The target is the DCD domain of soybean (Glycine max) DCD domain-containing protein NRP-A.

Target sequence: ETIGGYIFVCNNDTMAENLQRQLFGLPPRYRDSVRTITPGLPIFLYNYSTHQLHGIFEAASFGGSNIDPTAWEDKKCPGESRFPAQVQVITRKVCEPLEEDSFRPILHHYDGPKFRLELSVPEALSLLDIFAN

Starting antibody Fv, numbered sequentially along each chain: VH: QVQLVQSGAEVKKPGASVKVSCKGSGYTFSYYDLHWVRQAPGQRLEWIGEIEIDMGIKKYNQKFKGRVTLTVDISASTAYMELSSLRSEDTAVYYCARDLNDDDSNNLEIWGQGTLVTVSS VL: DVVMTQSPLSLPVTPGEPASISCRSSQSRLSSNASKFLNWYLQKPGQSPQLLIYGGSKRLSGVPDRFSGSGSGTDFTLKISRVEAEDVGVYYCMQATRKSNTFGQGTKVEIK

Folding the sequences together gives this model.
Amino acid sequence: ETIGGYIFVCNNDTMAENLQRQLFGLPPRYRDSVRTITPGLPIFLYNYSTHQLHGIFEAASFGGSNIDPTAWEDKKCPGESRFPAQVQVITRKVCEPLEEDSFRPILHHYDGPKFRLELSVPEALSLLDIFAN
Amino acid sequence: QVQLVQSGAEVKKPGASVKVSCKGSGYTFSYYDLHWVRQAPGQRLEWIGEIEIDMGIKKYNQKFKGRVTLTVDISASTAYMELSSLRSEDTAVYYCARDLNDDDSNNLEIWGQGTLVTVSS
Amino acid sequence: DVVMTQSPLSLPVTPGEPASISCRSSQSRLSSNASKFLNWYLQKPGQSPQLLIYGGSKRLSGVPDRFSGSGSGTDFTLKISRVEAEDVGVYYCMQATRKSNTFGQGTKVEIK
Repeated sequence: ETIGGYIFVCNNDTMAENLQRQLFGLPPRYRDSVRTITPGLPIFLYNYSTHQLHGIFEAASFGGSNIDPTAWEDKKCPGESRFPAQVQVITRKVCEPLEEDSFRPILHHYDGPKFRLELSVPEALSLLDIFAN
Repeated sequence: QVQLVQSGAEVKKPGASVKVSCKGSGYTFSYYDLHWVRQAPGQRLEWIGEIEIDMGIKKYNQKFKGRVTLTVDISASTAYMELSSLRSEDTAVYYCARDLNDDDSNNLEIWGQGTLVTVSS
Repeated sequence: DVVMTQSPLSLPVTPGEPASISCRSSQSRLSSNASKFLNWYLQKPGQSPQLLIYGGSKRLSGVPDRFSGSGSGTDFTLKISRVEAEDVGVYYCMQATRKSNTFGQGTKVEIK
């Protein structure tokens, strides 16, 4: 099934590195879904420290495993990335970050504790609309 | 086999802190979310919080926000729950529990044996 | 915040009888998939809780088929088709939400 976009996750400690590297990463359990990312796909970055969604980015590569295996390397486990499910990104447009209450209705969040990081085409288009204001 | 083994019983005075450990074995520790739940004598189960170990994401029951700190030592396959400013009503058995991580919910499949914390006035 | 209310709170049973435990969520706006986030646990005397049912109706591996979960909206039910002596203990429902995981008060099932 074709995805419309993807959300990556960071916190206040890791956000600058994501942006400086132009590389977003997720833990190993996301490898299969990240592999569905193709160049040009809309990418967003959610900071769970601030509860803000940042964008608009786009995939500059296919999603893959260990594109840069030294990114987010654990000092105790050299050569092993903590976030091997990766994609290279470029900034499509620098926008003001969205507060969670602004984008939450778009994402079809379950009433439950988690939301999917893969976006449907309608979800991605709606997010792009909100960022465009 | 998959196990969670917790630290032993503690007796504390009001105002003190307690730190309970939970060691996982038989599985890759960082691949599963870990939850903390307590049960005061004769009372219902009460969720304290969770840590998504791989992402470092922590969520807390608002009732405990500001008094509870969840941490993890991945290399030791051990998680910790620290509760500060203890009161007599914090007397309870404290459990760690591993999420099944099978879906978008929280499904507490594997439980530790529990740690009794007694706060005596 | 969500409140989960169980009924009955005490359920004496005779072995071989069916048993039914209900659980109601105070959450006023639930999707049709609210059962997706509902679990049932059993805490046998002196033991840690054990997961029986998740996703409203899915039995965890190893749980006997005499246990079944059902429900939708705000109302959920756990049924035991024929109670056995090993089924005694306190049963808890739990609903997972975005902000919290909330347990019911418990239903104590015991042999009369």

All structures and outcomes below are computed predictions that have not been tested experimentally.

Variant VL Ser31Asn has lower predicted affinity for the target than the starting design. In CDR-L1, the serine forms a hydrogen bond with target Asp111, whereas the asparagine only grazes target His109 and Asp111. Losing this bond without a firm local replacement may explain the decline, despite new CDR-H2 contacts with target Leu26 and Tyr48. The serine stays.

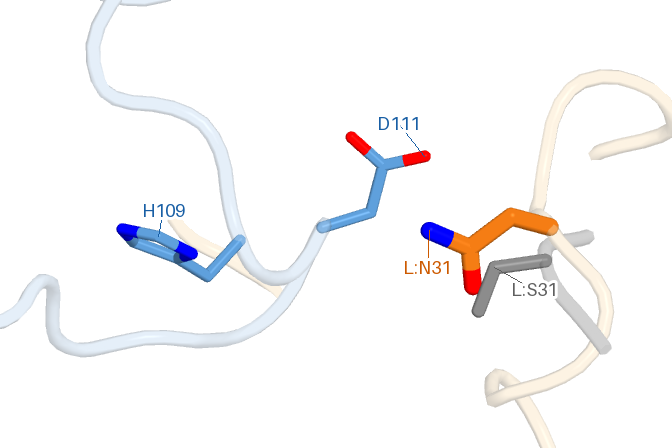
VL Ser31Asn near target His109 and Asp111, with the old side chain in gray, the new one in orange and target residues in blue. Dashes in these pictures mark polar contacts in a single prediction; the description keeps to bonds found in a majority of the models.

Following VH Asp104Gly + VL Ser100Thr, the target is predicted to be bound better than by the starting design. The CDR-H3 aspartate makes only marginal contacts, while the glycine forms a backbone-to-backbone hydrogen bond with target Lys114, which also gains a salt bridge to VH Glu50. Removing the side chain may let the loop settle against the target backbone. VL position 100 makes no stable contact in either form, although this candidate does not separate the two effects. Both mutations are carried forward.

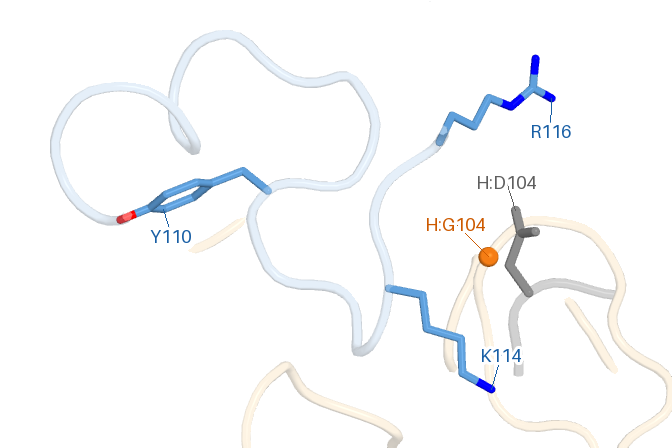
VH Asp104Gly with target Tyr110, Lys114 and Arg116.

Carrying VH Met55Phe, the modelled complex appears more stable than that of the best design so far. The methionine, in CDR-H2, rests against target Val9 and Pro27 and makes a backbone hydrogen bond to target Tyr48. Phenylalanine preserves these contacts and also reaches target Leu26 and Tyr30. Its broad, rigid ring probably fills this largely hydrophobic patch better than a flexible chain does. The mutation is kept.

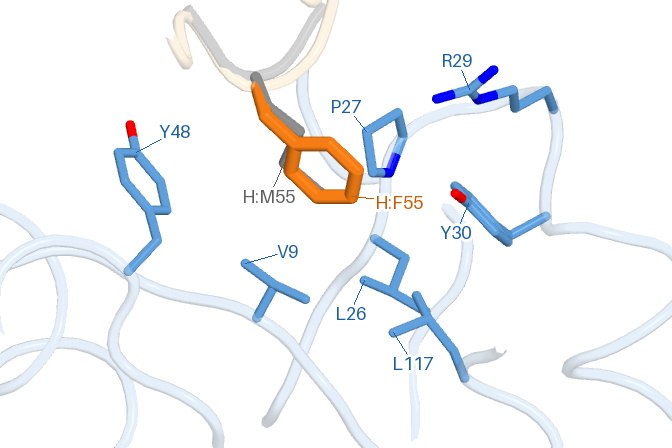
VH Met55Phe among target Val9, Leu26, Pro27, Tyr30 and Tyr48.

Variant VL Arg98Asp has far lower predicted affinity than the best design so far. The CDR-L3 arginine forms salt bridges with target Glu100 and Asp101 while lying against the like-charged target Arg104. Aspartate pairs with Arg104 and makes a backbone hydrogen bond with target Gly112, but gives up both acidic partners. Contacts also shift across the interface, where VH Tyr31 and VH Asp54 lose interactions with target Arg29. Pairing with the acids seems to matter more than relieving repulsion between the arginines, and the candidate is dropped.

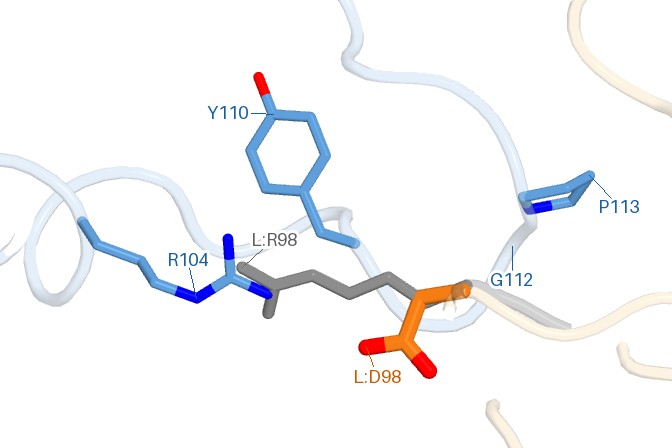
VL Arg98Asp with target Arg104, Tyr110, Gly112 and Pro113, the previous binder superimposed on the new pose.

Following VH Ile57Glu + VH Asn101Trp + VH Asn106Trp, the target is expected to be bound less well than by the best design so far. In CDR-H2, the glutamate retains the isoleucine's contact with target Tyr48 and adds hydrogen bonds to target Asn11 and Ser49. In CDR-H3, VH Trp101 replaces a scarcely engaged asparagine and lies against target His109 and Lys114. VH Trp106 still covers target Pro113 but lacks the asparagine's hydrogen bond to Lys114. The salt bridges from VH Asp33 to target Arg29 and from VH Glu50 to target Lys114 also disappear. These polar losses may outweigh the new contacts, but no single mutation can be blamed. None is kept.

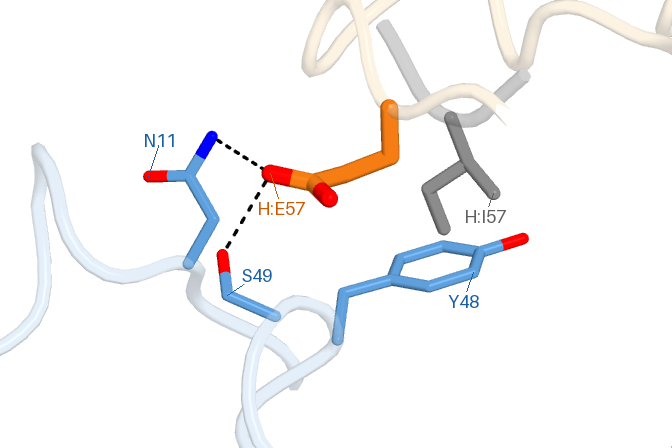
VH Ile57Glu with target Asn11, Tyr48 and Ser49.

With VH Phe55Leu, the computed complex appears less stable than that of the best design so far. Leucine holds on to target Val9, Pro27 and Tyr48 but no longer reaches target Leu26 or Tyr30. Its footprint resembles that of the original methionine, suggesting that this patch needs a broad side chain as well as a hydrophobic one. Phenylalanine remains.

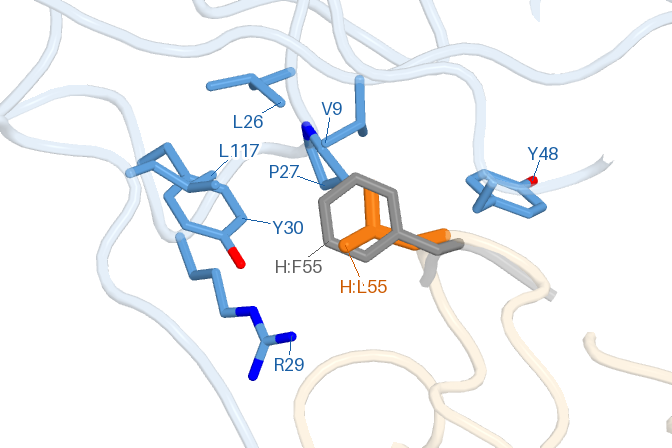
VH Phe55Leu among target Val9, Leu26, Pro27, Tyr30 and Tyr48.

Variant VH Glu52Arg shows slightly higher predicted affinity than the best design so far. The CDR-H2 glutamate only brushes target Lys114 at this stage. Arginine lies against that lysine, and VH Asp103 gains contact with target Arg116. However, the mutation also puts a positive charge near target Arg29 and Lys114, which would normally be unfavorable, so the contacts do not fully explain the small gain. The arginine is carried forward.

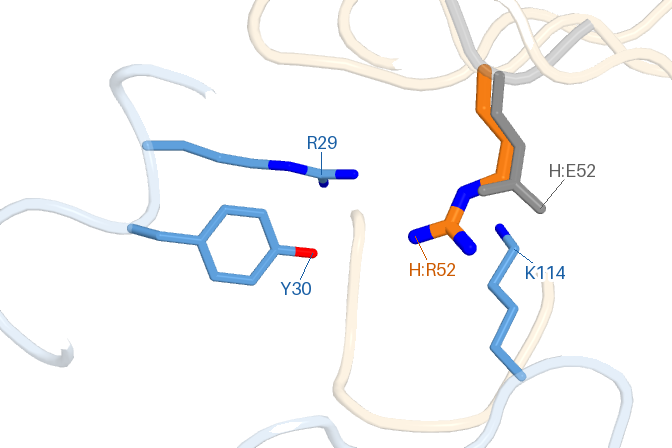
VH Glu52Arg with target Arg29, Tyr30 and Lys114.

Following VL Thr97Tyr, the target is predicted to be bound about as well as by the best design so far. At this CDR-L3 position, both residues merely skim target Asp111, Gly112 and Pro113, so the larger ring adds no firm contact. Elsewhere, VH Asp103 trades its salt bridge with target Arg116 for a hydrogen bond to target His109. The mutation is not adopted.

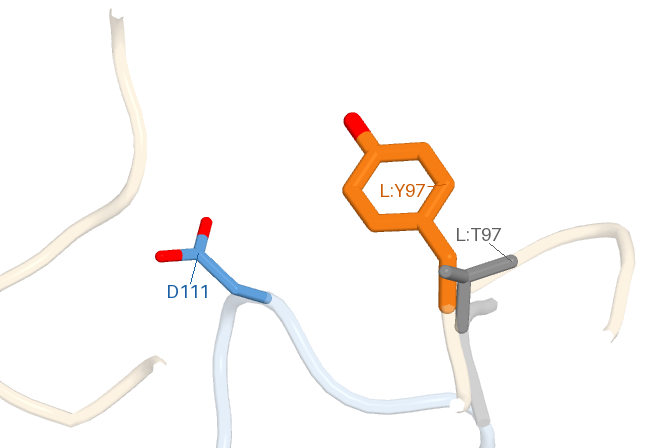
VL Thr97Tyr beside target Asp111.

Carrying VL Thr97Val, the modelled complex appears less stable than that of the best design so far. Valine replaces the threonine's hydroxyl with a methyl group and remains just as peripheral to the target. VH Asp103 again loses target Arg116, and VL Phe37 loses target His109, although other CDR-L1 residues gain hydrogen bonds. Since tyrosine is tolerated despite the same loss at Arg116, the contacts offer no clear explanation. Threonine stays.

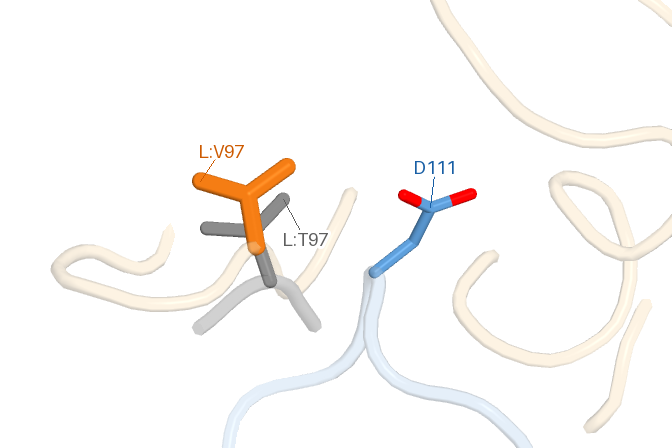
VL Thr97Val beside target Asp111.

For variant VL Arg98Tyr, predicted affinity is lower than for the best design so far. Tyrosine forms a hydrogen bond with target Asp101 and rests on target Arg104 and Pro113, but a neutral ring cannot reproduce the arginine's salt bridges to target Glu100 and Asp101. The bridges from VH Asp33 to target Arg29 and from VH Asp103 to target Arg116 are lost too. Weaker charge pairing is a plausible cause, and arginine is retained.

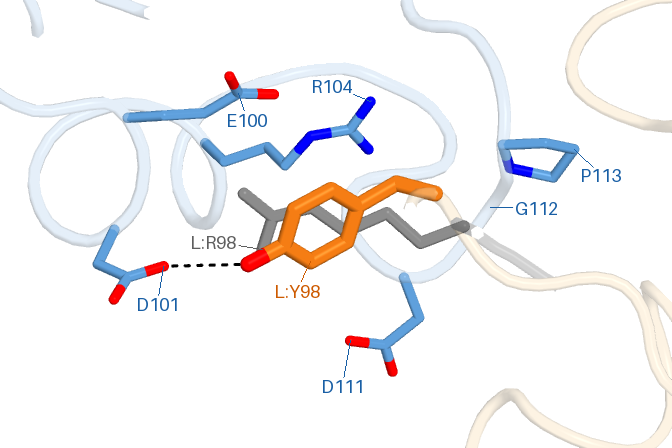
VL Arg98Tyr with target Glu100, Asp101, Arg104 and Pro113.

Following VH Asp102Glu + VH Gly104Glu + VH Glu109Asp, the target is expected to be bound slightly better than by the best design so far. Of these CDR-H3 positions, 102 and 109 have no lasting target contact before or after. The glycine is by now only loosely engaged, whereas VH Glu104 makes a backbone hydrogen bond with target Lys114 and extends along Lys114, Phe115 and Arg116. Its neighbour VH Asp103 loses its salt bridge to target Arg116, which may limit the gain. The contacts point to position 104 without isolating it, and all three mutations are kept.

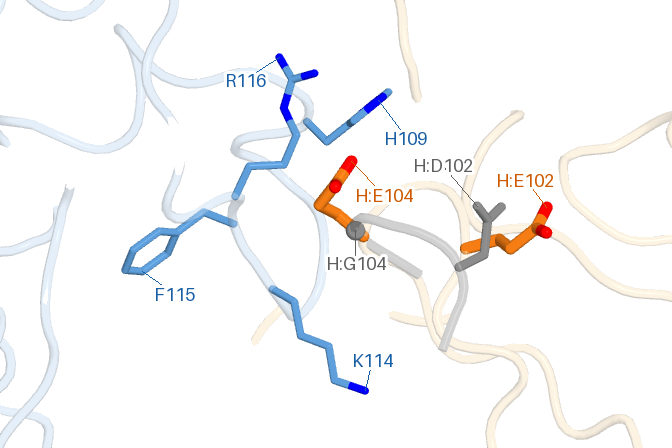
VH Gly104Glu and VH Asp102Glu with target His109, Lys114, Phe115 and Arg116.

With VL Thr100Ser, the computed complex appears about as stable as that of the best design so far. Neither residue makes a persistent target contact from this CDR-L3 position. The neutral reversion suggests that the earlier gain from VH Asp104Gly + VL Ser100Thr comes mainly from the VH mutation, although the background has since changed. Threonine is left in place.

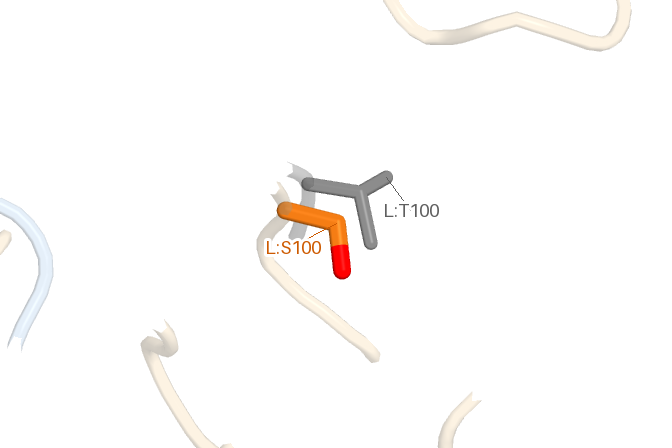
VL Thr100Ser, with no target residue near enough to be drawn.

Variant VL Ser31Asn, made on the current background, has a predicted affinity similar to that of the best design so far. The serine's hydrogen bond to target Asp111 is lost again, along with a contact to target Tyr110. This time the asparagine sits firmly against target His109 and Asp111, and VH Asn101 gains a hydrogen bond to target Arg29. Such compensation may be why a mutation that harms the starting design is neutral here. It is not carried forward.

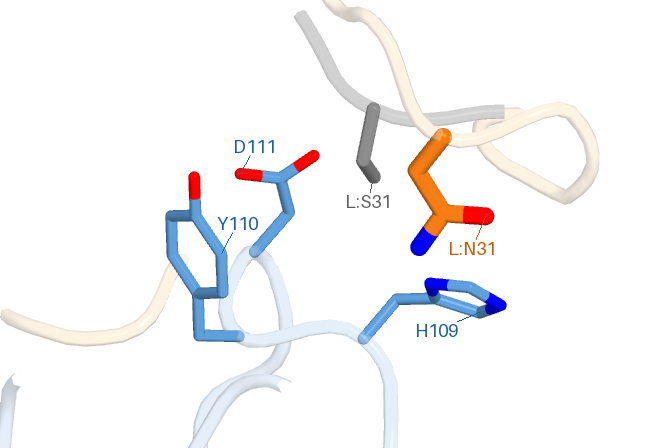
VL Ser31Asn with target His109, Tyr110 and Asp111.

Following VH Asp33Trp + VH Glu104Trp, the target is predicted to be bound far worse than by the best design so far. VH Asp33, in CDR-H1, forms salt bridges with both target Arg29 and Lys114, while VH Glu104 lies along target Lys114 to Arg116. Neither tryptophan can be placed reliably, so the new contacts are unknown. Exchanging two acids for bulky neutral rings probably suits this basic surface poorly in both charge and shape, though the share of each mutation is unresolved. Both are discarded.

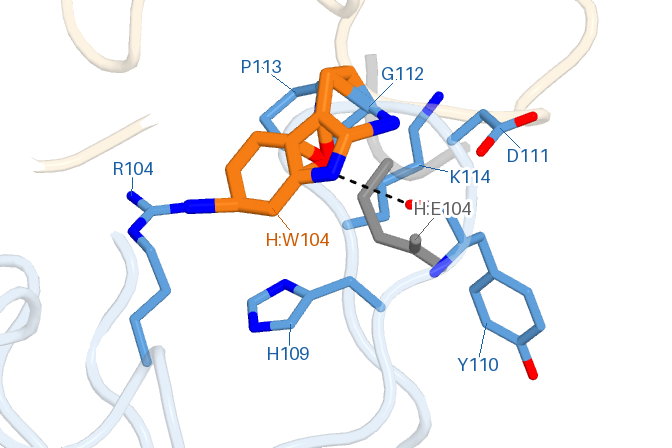
VH Glu104Trp with target Arg104 and His109 to Lys114, the previous binder superimposed on the new pose.

Carrying VL Lys99Tyr, the modelled complex appears slightly more stable than that of the best design so far. Neither lysine nor tyrosine consistently touches the target from this CDR-L3 position, so the contacts do not account for the small improvement. The mutation is kept.

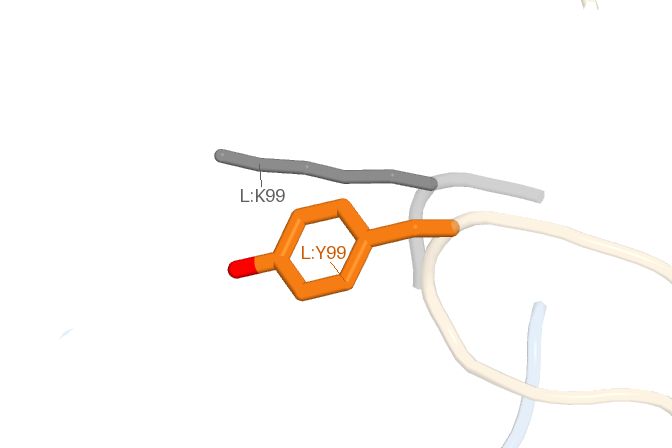
VL Lys99Tyr, with no target residue near enough to be drawn.

Variant VL Arg98Lys has lower predicted affinity than the best design so far. Lysine keeps a positive charge near target Arg104 but loses the salt bridges to target Glu100 and Asp101 and a backbone hydrogen bond with target Asp111. VH Phe55 also loses its hydrogen bond to target Tyr48. Charge alone therefore seems insufficient, and arginine's longer reach and branched guanidinium group may be needed to engage both acids. Arginine stays.

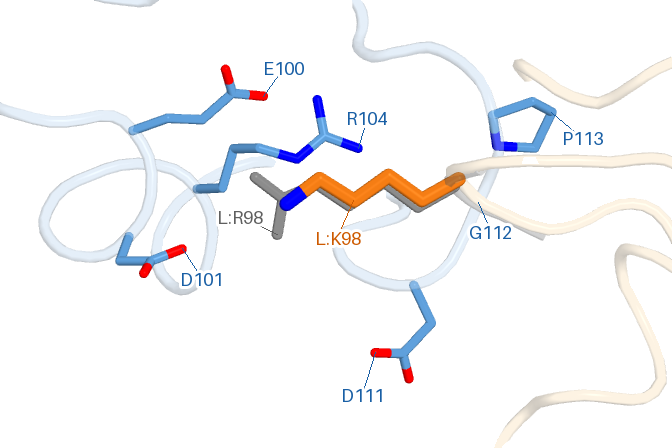
VL Arg98Lys with target Glu100, Asp101, Arg104 and Asp111.

Following VH Phe55Leu on the current background, the target is expected to be bound less well than by the best design so far. Leucine keeps the contact with target Pro27 and the backbone hydrogen bond to target Tyr48, but loses target Val9, Leu26 and Tyr30. The decline in two backgrounds supports the inference that this patch rewards the wider coverage of the ring. Phenylalanine is retained.

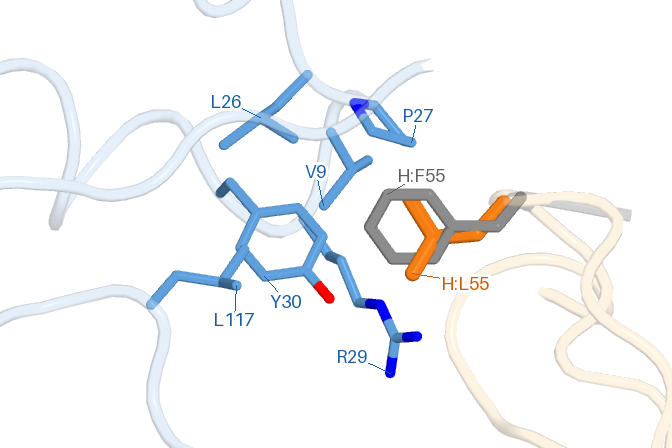
VH Phe55Leu among target Val9, Leu26, Pro27 and Tyr30.

The best design overall is the candidate that introduces VL Lys99Tyr. It differs from the start by VH Glu52Arg + VH Met55Phe + VH Asp102Glu + VH Asp104Glu + VH Glu109Asp + VL Lys99Tyr + VL Ser100Thr. It is predicted to bind far better than the starting design, and its interface is modelled with confidence.

Final sequence: VH: QVQLVQSGAEVKKPGASVKVSCKGSGYTFSYYDLHWVRQAPGQRLEWIGEIRIDFGIKKYNQKFKGRVTLTVDISASTAYMELSSLRSEDTAVYYCARDLNEDESNNLDIWGQGTLVTVSS VL: DVVMTQSPLSLPVTPGEPASISCRSSQSRLSSNASKFLNWYLQKPGQSPQLLIYGGSKRLSGVPDRFSGSGSGTDFTLKISRVEAEDVGVYYCMQATRYTNTFGQGTKVEIK

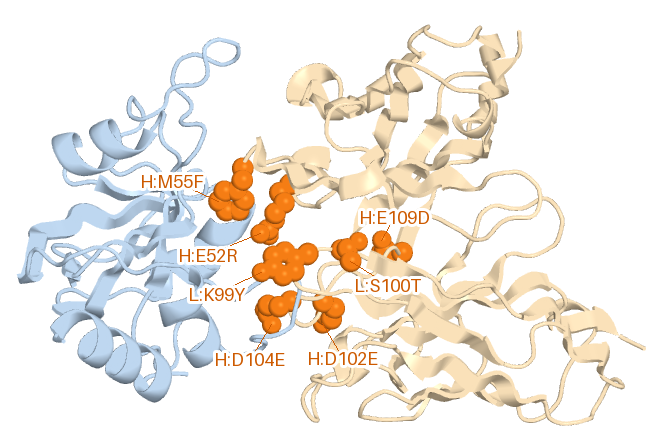
The whole final complex, with the target in pale blue, the binder in pale orange and the side chains that differ from the start as orange spheres.

For this target, the predictions favor a binder that meets the basic residues Arg29 and Lys114 with acidic side chains. VH Asp33 bridges both, VH Asp54 pairs with target Arg29, and VH Glu50 and VH Asp99 pair with target Lys114, to which VH Asn106 adds a hydrogen bond. Glutamate fits at VH 104, where it bonds to the target backbone and lies along Lys114 to Arg116, while VL Phe37 and VL Ala96 cover the adjoining target loop around Pro113. These roles rest on modelled contacts and combined mutations. The clearest preferences from single mutations are for a broad aromatic residue, phenylalanine, at VH 55 against target Val9, Leu26, Pro27 and Tyr30, and for arginine at VL 98 against target Glu100 and Asp101. VH Arg52 and VL Tyr99 bring small predicted gains that remain poorly explained.

The predictions disfavor leucine or methionine at VH 55, valine at VL 97, and lysine, tyrosine or especially aspartate at VL 98. They also disfavor the combinations that put tryptophans into the polar network around target Arg29 and Lys114, where preserving salt bridges and hydrogen bonds appears to be worth more than adding bulk.